# Designing a minibinder against a UspA domain protein

The target is a UspA domain-containing protein from Nitrosocosmicus, and the sequence here may be one domain of it. Its binding site spans a loop, the helix that follows, and nearby strands.

Target sequence: MFSKILVPIDESENAKRAFNYAMYLSKNINGKITLLSVADVPPTVYVQSQKVLDELLEKYSKAREKVFNEYRQLAQKEGIDIKTKVIFGDPGQEIVKFSLKEKFDIIVIGHRGMGQLKKMVIGSVSSTVIRDAKCPVLIVK

Starting binder, 83 residues: SNEFEKLAKELAGGGDPDVKYLAQVFIVLAELYTGEKHPKAEIKAMYKELLAEFEANRAEFTGPDKNKKIQEFVLEFIKKQFD

Predicted structure:
């Protein structure tokens, strides 16, 4: 149904601002938020062992719980329940792929992430999402 | 990120493709396993130990599964460092 809201996050302040807008939408249109953390894995190091992949996913997810809990606490104050997801891969591609697979209604994303060059008006992840997403994209500055 | 490639080049130096791969795998997996970036000096110190262990066992890293074996080896090393 309408009101599935995808919020890609990292440690940036832009991601926190994007989440605040997603909470406003959730509260006003009864949307359900999923936070997505994509760990950037270069193609040269793509995991070739399922054992390694499984252990890395478990450990990375546990390490990210502190970050997710900060967002959960903010959402809880507003009476908003959220889901969380961790994916390994290219952030732009994985955000688009996940949004399509899970049929999200909107992506709410910061205009730049951690480590993006200041000279870029929009970061590479956000540019990919704008270009390739099949649902509306809200870019938060 | 570009930062991973720069550090991997610094650690691996020139020449040996398997050592270059080892460095790339180590840097990525250390961050993924712990969920955080590590100070450059700490990474360099751990890498020296990892490389010494790799070279001591280099005969085990052959064949079509070489890169899979390197990944598993690096993961087990990281587990000893952080668990």
């Amino acid at each position: 149904m309408f009101s599935k809201i995808l919020v890609p996050i990292d440690e940036s302040e832009n991601a926190k601002r994007a989440f605040n807008y997603a909470m406003y939408l959730s509260k006003n249109i009864n949307g359900k938020i999923t936070l997505l953390s994509v760990a950037d894995v270069p193609p040269t190091v793509y995991v070739q062992s399922q054992k390694v992949l499984d252990e890395l996913l478990e450990k990375y997810s546990k390490a990210r719980e502190k970050v997710f809990n900060e967002y959960r606490q903010l959402a809880q104050k507003e009476g908003i329940d959220i889901k969380t997801k961790v994916i390994f891969g290219d952030p732009g591609q994985e955000i688009v792929k996940f949004s399509l697979k899970e049929k999200f209604d909107i992506i709410v994303i910061g205009h730049r992430g951690m480590g993006q060059l200041k000279k870029m008006v929009i970061g590479s992840v956000s540019s990919t999402v704008i270009r390739d997403a099949k649902c509306p994209v809200l870019i938060v500055k | 990120s570009n930062e991973f490639e720069k550090l991997a080049k610094e650690l691996a130096g020139g020449g040996d493709p398997d050592v270059k791969y080892l460095a790339q795998v180590f840097i990525v997996l250390a961050e993924l396993y712990t969920g955080e970036k590590h100070p450059k000096a700490e990474i360099k110190a751990m890498y020296k130990e990892l490389l010494a262990e790799f070279e001591a066992n280099r005969a085990e890293f052959t064949g079509p599964d070489k890169n899979k074996k390197i990944q598993e080896f690096v993961l087990e090393f990281i587990k000893k460092q952080f668990d």

The target's loop offers the nonpolar Val41, Pro42, Val45 and Val47, followed by the polar Gln48 and Ser49. Its helix presents Val52, Leu56 and Tyr60 beside the charged Glu55 and Lys59, while its strands add Ala39 and Phe88.

Every structure and binding outcome here is a computed prediction, not a measurement. Each step applies mutations to the incumbent, the best binder so far.

## 1. Gln24→Arg and Leu32→Met

Q: On the binder's second helix, Gln24 grazes target Thr44 and Val45, while Leu32 nestles among target Val41, Leu56, Tyr60 and Phe88. Do Gln24→Arg and Leu32→Met render the binder less effective?

A: Yes, far less effective in the prediction, so the start remains the incumbent. No reliable bound arrangement emerges. Either the new positive charge or the more flexible methionine could be responsible.

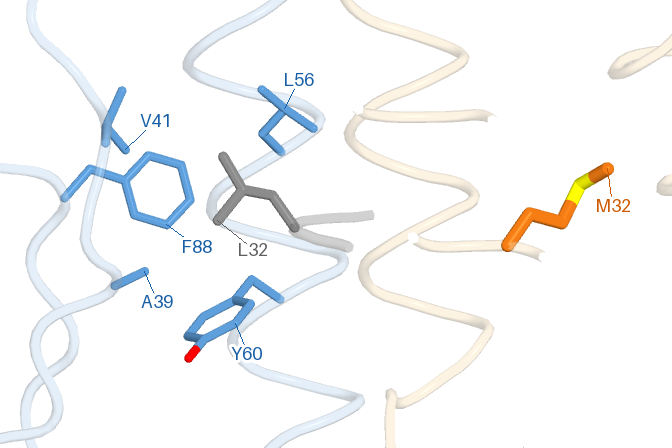
Leu32→Met, overlaid on the earlier pose, with the old side chain gray, the new one orange, and target Ala39, Val41, Leu56, Tyr60 and Phe88 blue. Only one of the repeated predictions is pictured each time, with dashes for its possible hydrogen bonds; the text follows the consensus of the predictions, so the two can differ.

## 2. Leu32→Met and Lys68→Phe

Q: Binder Leu32 occupies that nonpolar patch, and Lys68, on the fourth helix, rests against target Gln48 and Ser49. Do Leu32→Met and Lys68→Phe weaken or strengthen the grip?

A: They greatly weaken the predicted grip and are dropped. The binder again cannot be placed with confidence. Suspicion falls on the shared methionine, although phenylalanine may also suit its polar neighbours poorly.

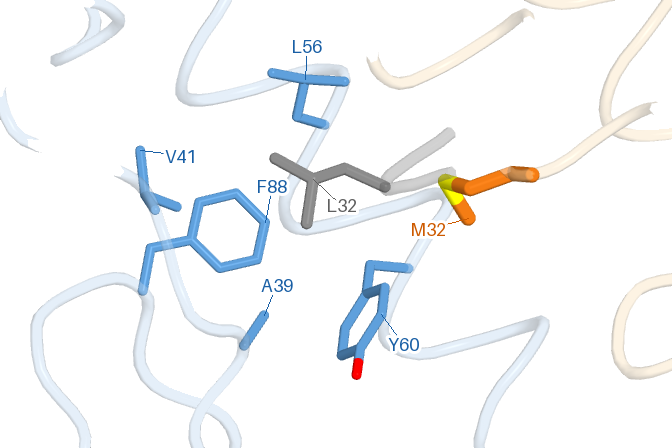
Leu32→Met, overlaid on the earlier pose, among target Ala39, Val41, Leu56, Tyr60 and Phe88.

## 3. Gln24→Glu and Lys37→Pro

Q: Binder Gln24 brushes target Thr44 and Val45, while Lys37, in a binder loop, makes no lasting contact. Would Gln24→Glu and Lys37→Pro be expected to raise or lower binding?

A: Raise it, most likely, and both join the incumbent. Glu24 keeps the same light touch and Pro37 gains no partner, so contacts do not explain the gain. Added negative charge or a stiffer loop might contribute.

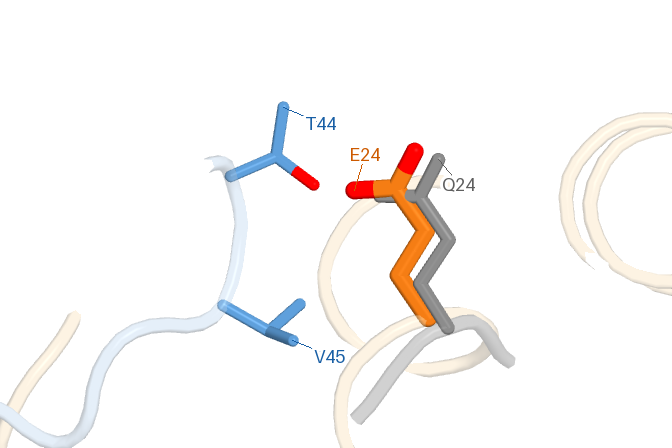
Gln24→Glu beside target Thr44 and Val45.

## 4. Gln71→Ile

Q: Gln71, on the binder's fourth helix, hydrogen-bonds to the backbone of target Tyr46 and Gln48 and lies against Val47 and Gln48. Does Gln71→Ile make the binder less effective?

A: Yes, predicted binding falls sharply, and the incumbent stays. The variant finds no dependable position. Isoleucine's side chain cannot form hydrogen bonds, so an anchor to the target's loop is probably lost.

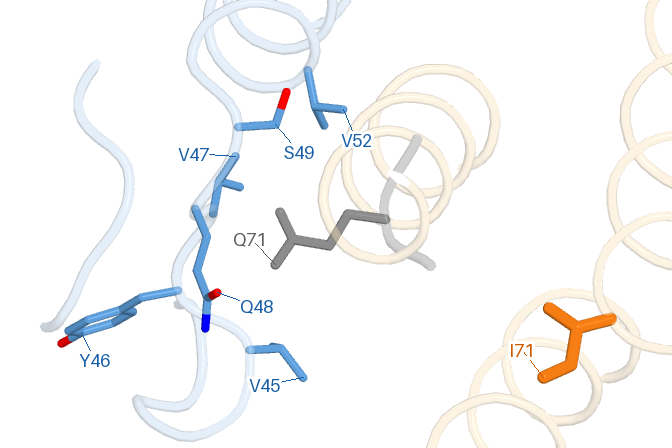
Gln71→Ile, overlaid on the earlier pose, near target Val45 through Ser49 and Val52.

## 5. Phe4→Leu and Glu76→Met

Q: The binder's first helix sets Phe4 against target Pro42, and its fourth holds Glu76 near the like-charged target Glu55. Do Phe4→Leu and Glu76→Met weaken or strengthen the grip?

A: They weaken the modelled grip, and neither is kept. Neither new residue touches the target consistently. Losing the ring against proline may outweigh any relief from charge repulsion.

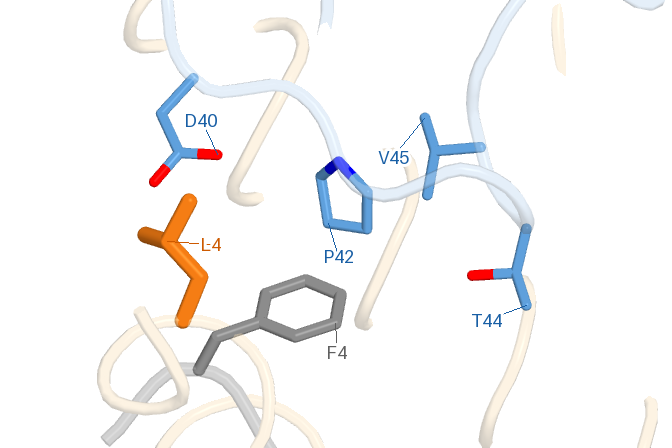
Phe4→Leu near target Asp40, Pro42, Thr44 and Val45.

## 6. Tyr33→Glu and Asp83→Ile

Q: Tyr33, on the binder's second helix, leans on target Leu56 and Lys59, and the binder's terminal Asp83 just reaches that lysine. Would Tyr33→Glu and Asp83→Ile be expected to raise or lower binding?

A: Lower it greatly, most likely, so both are discarded. No trustworthy complex results. Glutamate could in principle pair with lysine, but plausibly makes a poor cover for leucine. Removing the terminal aspartate may also matter.

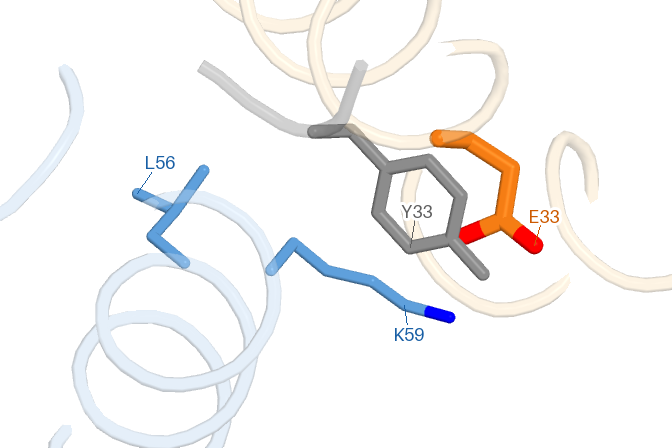
Tyr33→Glu beside target Leu56 and Lys59.

## 7. Val25→Ala and Glu72→Asn

Q: Binder Val25, on the second helix, meets target Val45. Binder Glu72, on the fourth, hydrogen-bonds to target Ser49 and presses against it and Val52. Do Val25→Ala and Glu72→Asn render the binder less effective?

A: Yes, much less by prediction, and the incumbent holds. Ala25 hardly reaches target Val45, and Asn72 has no stable contact. Binder Ser1 and Phe4 pick up target Asp40, but binder Leu29 and Leu32 leave target Leu56, and binder Leu75 leaves target Val52. The shorter side chains seem to let the binder shift.

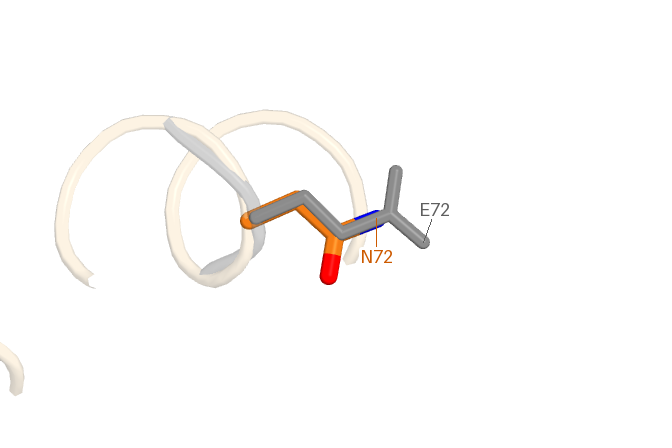
Glu72→Asn, with the old binder overlaid on the new pose and no target residue close enough to draw.

## 8. Tyr21→Thr

Q: Tyr21, on the binder's second helix, skims target Thr44 and Gln48. Does Tyr21→Thr weaken or strengthen the grip?

A: It severely weakens the computed grip, so tyrosine stays. The binder's placement becomes uncertain, which such light contacts do not explain. Threonine, branched next to the backbone, may destabilize the helix.

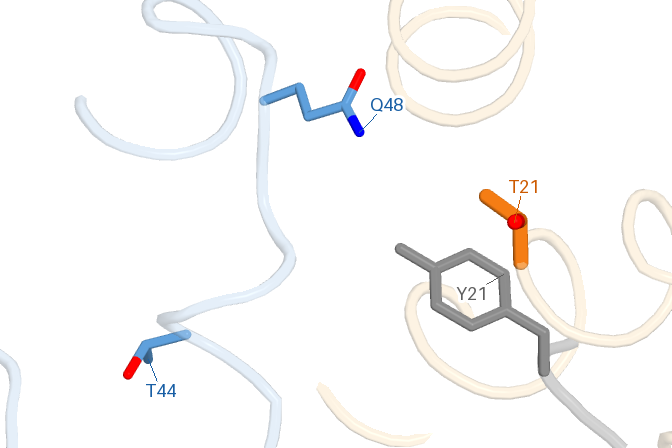
Tyr21→Thr near target Thr44 and Gln48.

## 9. Glu24→Asn

Q: Binder Glu24 lightly touches target Thr44 and Val45. Relative to the incumbent, would Glu24→Asn be expected to raise or lower binding?

A: Lower it, most likely by a wide margin, and it is dropped. Asn24 keeps those faint contacts, but binder Val28 loses its packing against target Val41. The missing charge or asparagine's weak tendency to form helices may be the cause.

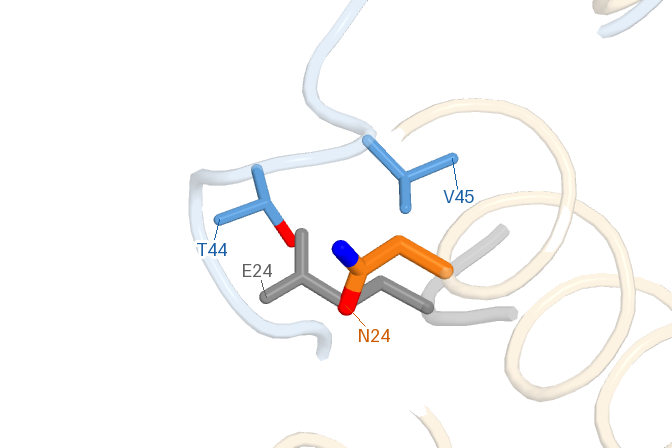
Glu24→Asn beside target Thr44 and Val45.

## 10. Tyr33→Phe

Q: Binder Tyr33 lies against target Leu56 and Lys59. Does Tyr33→Phe render the binder less effective?

A: No, it is predicted to be about equally effective, and the incumbent keeps tyrosine. Phe33 covers the same residues, suggesting that the ring does the work and the hydroxyl is dispensable.

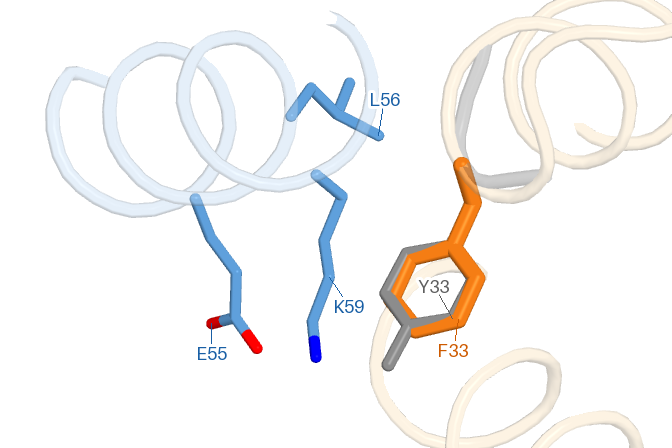
Tyr33→Phe beside target Glu55, Leu56 and Lys59.

## 11. Glu72→Asp

Q: Binder Glu72 rests on target Ser49 and Val52, hydrogen-bonding to the serine. Does Glu72→Asp weaken or strengthen the grip?

A: It weakens the predicted grip a great deal and is set aside. Asp72 retains the charge and hydrogen bond but loses the packing, while binder Leu29 gains contact with target Val52. The shorter side chain may alter how the helices sit together.

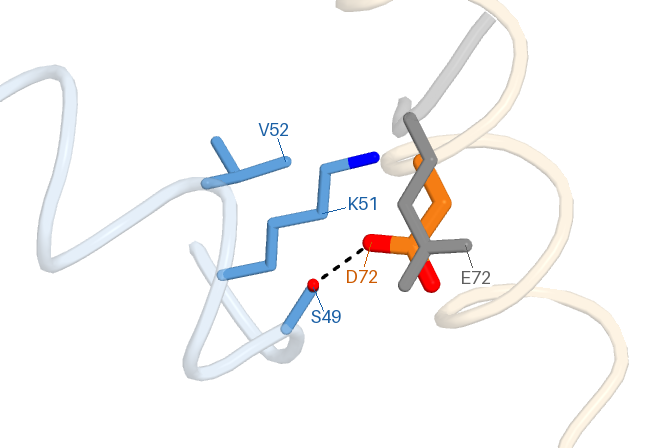
Glu72→Asp near target Ser49, Lys51 and Val52.

## 12. Lys79→Arg

Q: Lys79, on the binder's fourth helix, forms a salt bridge with target Glu55. Would Lys79→Arg be expected to raise or lower binding?

A: Raise it, most likely, and this variant becomes the incumbent. Arg79 keeps the bridge, and binder Glu76 no longer sits close to target Glu55. Arginine's longer reach and broad charged tip may allow better pairing with less repulsion nearby.

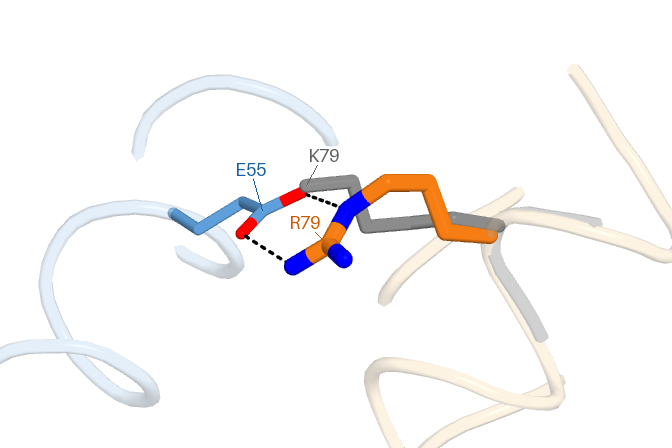
Lys79→Arg beside target Glu55.

## 13. Glu24→Arg

Q: Binder Glu24 sits at the fringe of target Thr44 and Val45. Does Glu24→Arg make the binder less effective?

A: Yes, far less in the model, so glutamate stays. No convincing bound position appears. With steps 1, 3 and 9, this suggests a preference for negative charge here, although the contacts reveal no charged partner. It also means arginine alone might account for step 1.

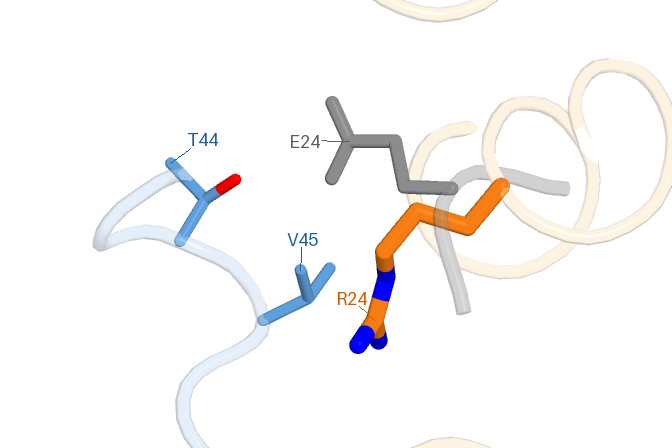
Glu24→Arg, overlaid on the earlier pose, beside target Thr44 and Val45.

## 14. Phe26→Leu and Leu29→Phe

Q: On the binder's second helix, Phe26 has no regular target contact and Leu29 touches target Leu56. Do Phe26→Leu and Leu29→Phe weaken or strengthen the grip?

A: They strengthen the predicted grip, and both enter the incumbent. Leu26 stays off the interface, while Phe29 spans target Val45, Val47, Val52 and Leu56. Binder Val25 settles on target Val45, binder Leu75 reaches target Leu56, and binder Leu32 gains a backbone hydrogen bond with target Tyr60. Binder Glu72 loses its bond to target Ser49. The ring probably fills space between the target's loop and helix, though neither mutation is tested alone.

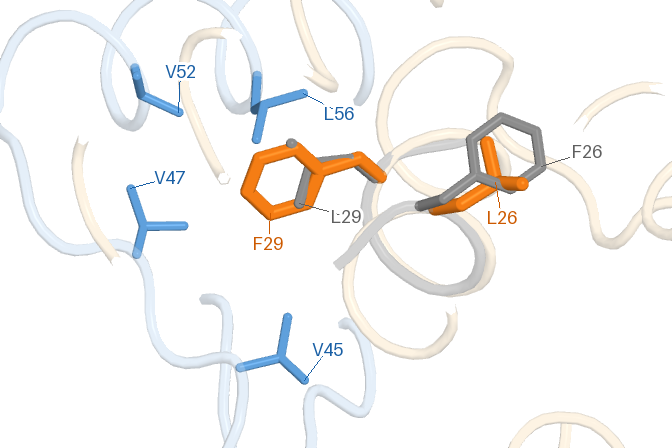
Leu29→Phe and Phe26→Leu with target Val45, Val47, Val52 and Leu56.

## 15. Val28→Arg and Tyr33→Ser

Q: On the binder's second helix, Val28 meets target Val41, Pro42 and Val45. Binder Tyr33 covers target Leu56 and Lys59. Would Val28→Arg and Tyr33→Ser be expected to raise or lower binding?

A: Lower it steeply, most likely, and the incumbent stands. Arg28 hydrogen-bonds to the backbone of target Asp40 but gives up Val41. Ser33 keeps only target Lys59, and binder Phe29 loses target Val47. The new bond apparently cannot repay the lost nonpolar packing.

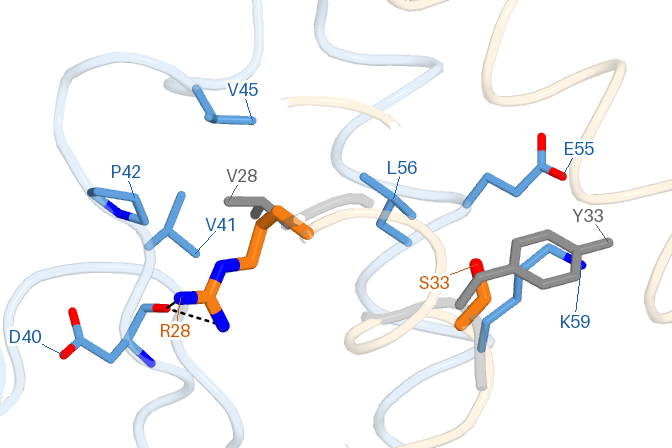
Val28→Arg and Tyr33→Ser with target Asp40, Val41, Pro42, Val45, Glu55, Leu56 and Lys59.

## 16. Leu32→His and Leu75→Ile

Q: Binder Leu32 sits among target Val41, Leu56, Tyr60 and Phe88, with a backbone bond to Tyr60. Binder Leu75, on the fourth helix, contacts target Val52, Glu55 and Leu56. Do Leu32→His and Leu75→Ile render the binder less effective?

A: Yes, far less by prediction, and neither is kept. His32 touches target Ala39, Tyr60 and Phe88 and bonds to Asp40's backbone, but loses Val41, Leu56 and the bond to Tyr60. Ile75 loses target Glu55, which binder Tyr33 now touches, and binder Glu72 regains target Ser49. Polar histidine probably fits the oily patch poorly, though isoleucine may share the blame.

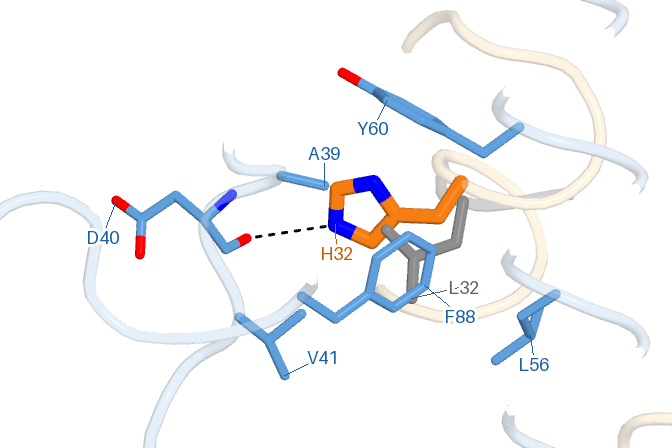
Leu32→His among target Ala39, Asp40, Val41, Leu56, Tyr60 and Phe88.

## What this target wants from a binder

The best design comes from step 14 and is predicted to bind far better than the start. It carries Gln24→Glu, Phe26→Leu, Leu29→Phe, Lys37→Pro and Lys79→Arg.

Final sequence: SNEFEKLAKELAGGGDPDVKYLAEVLIVFAELYTGEPHPKAEIKAMYKELLAEFEANRAEFTGPDKNKKIQEFVLEFIRKQFD

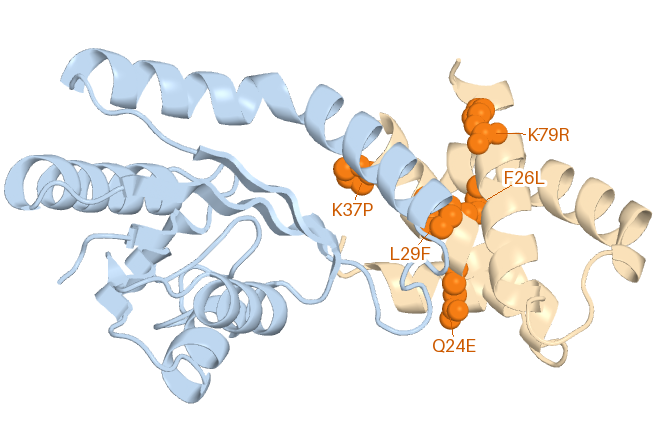
The final complex, with the target pale blue, the binder pale orange, and side chains that differ from the start as orange spheres.

The predictions favor a nonpolar binder face across the target's loop and helix: valines at 25 and 28, leucines at 32 and 75, and aromatic rings at 4, 29 and 33. Much of this evidence comes from paired mutations, so individual contributions remain uncertain.

Around that face, they favor binder Gln71 to hydrogen-bond with the target's loop backbone and binder Arg79 to pair with target Glu55. They also favor keeping binder Tyr21, Glu24 and Glu72, although none is a main contact in the final complex.

They disfavor charged or polar replacements within the nonpolar face, shortened contact residues, arginine or asparagine at binder position 24, and trading close packing for a new hydrogen bond.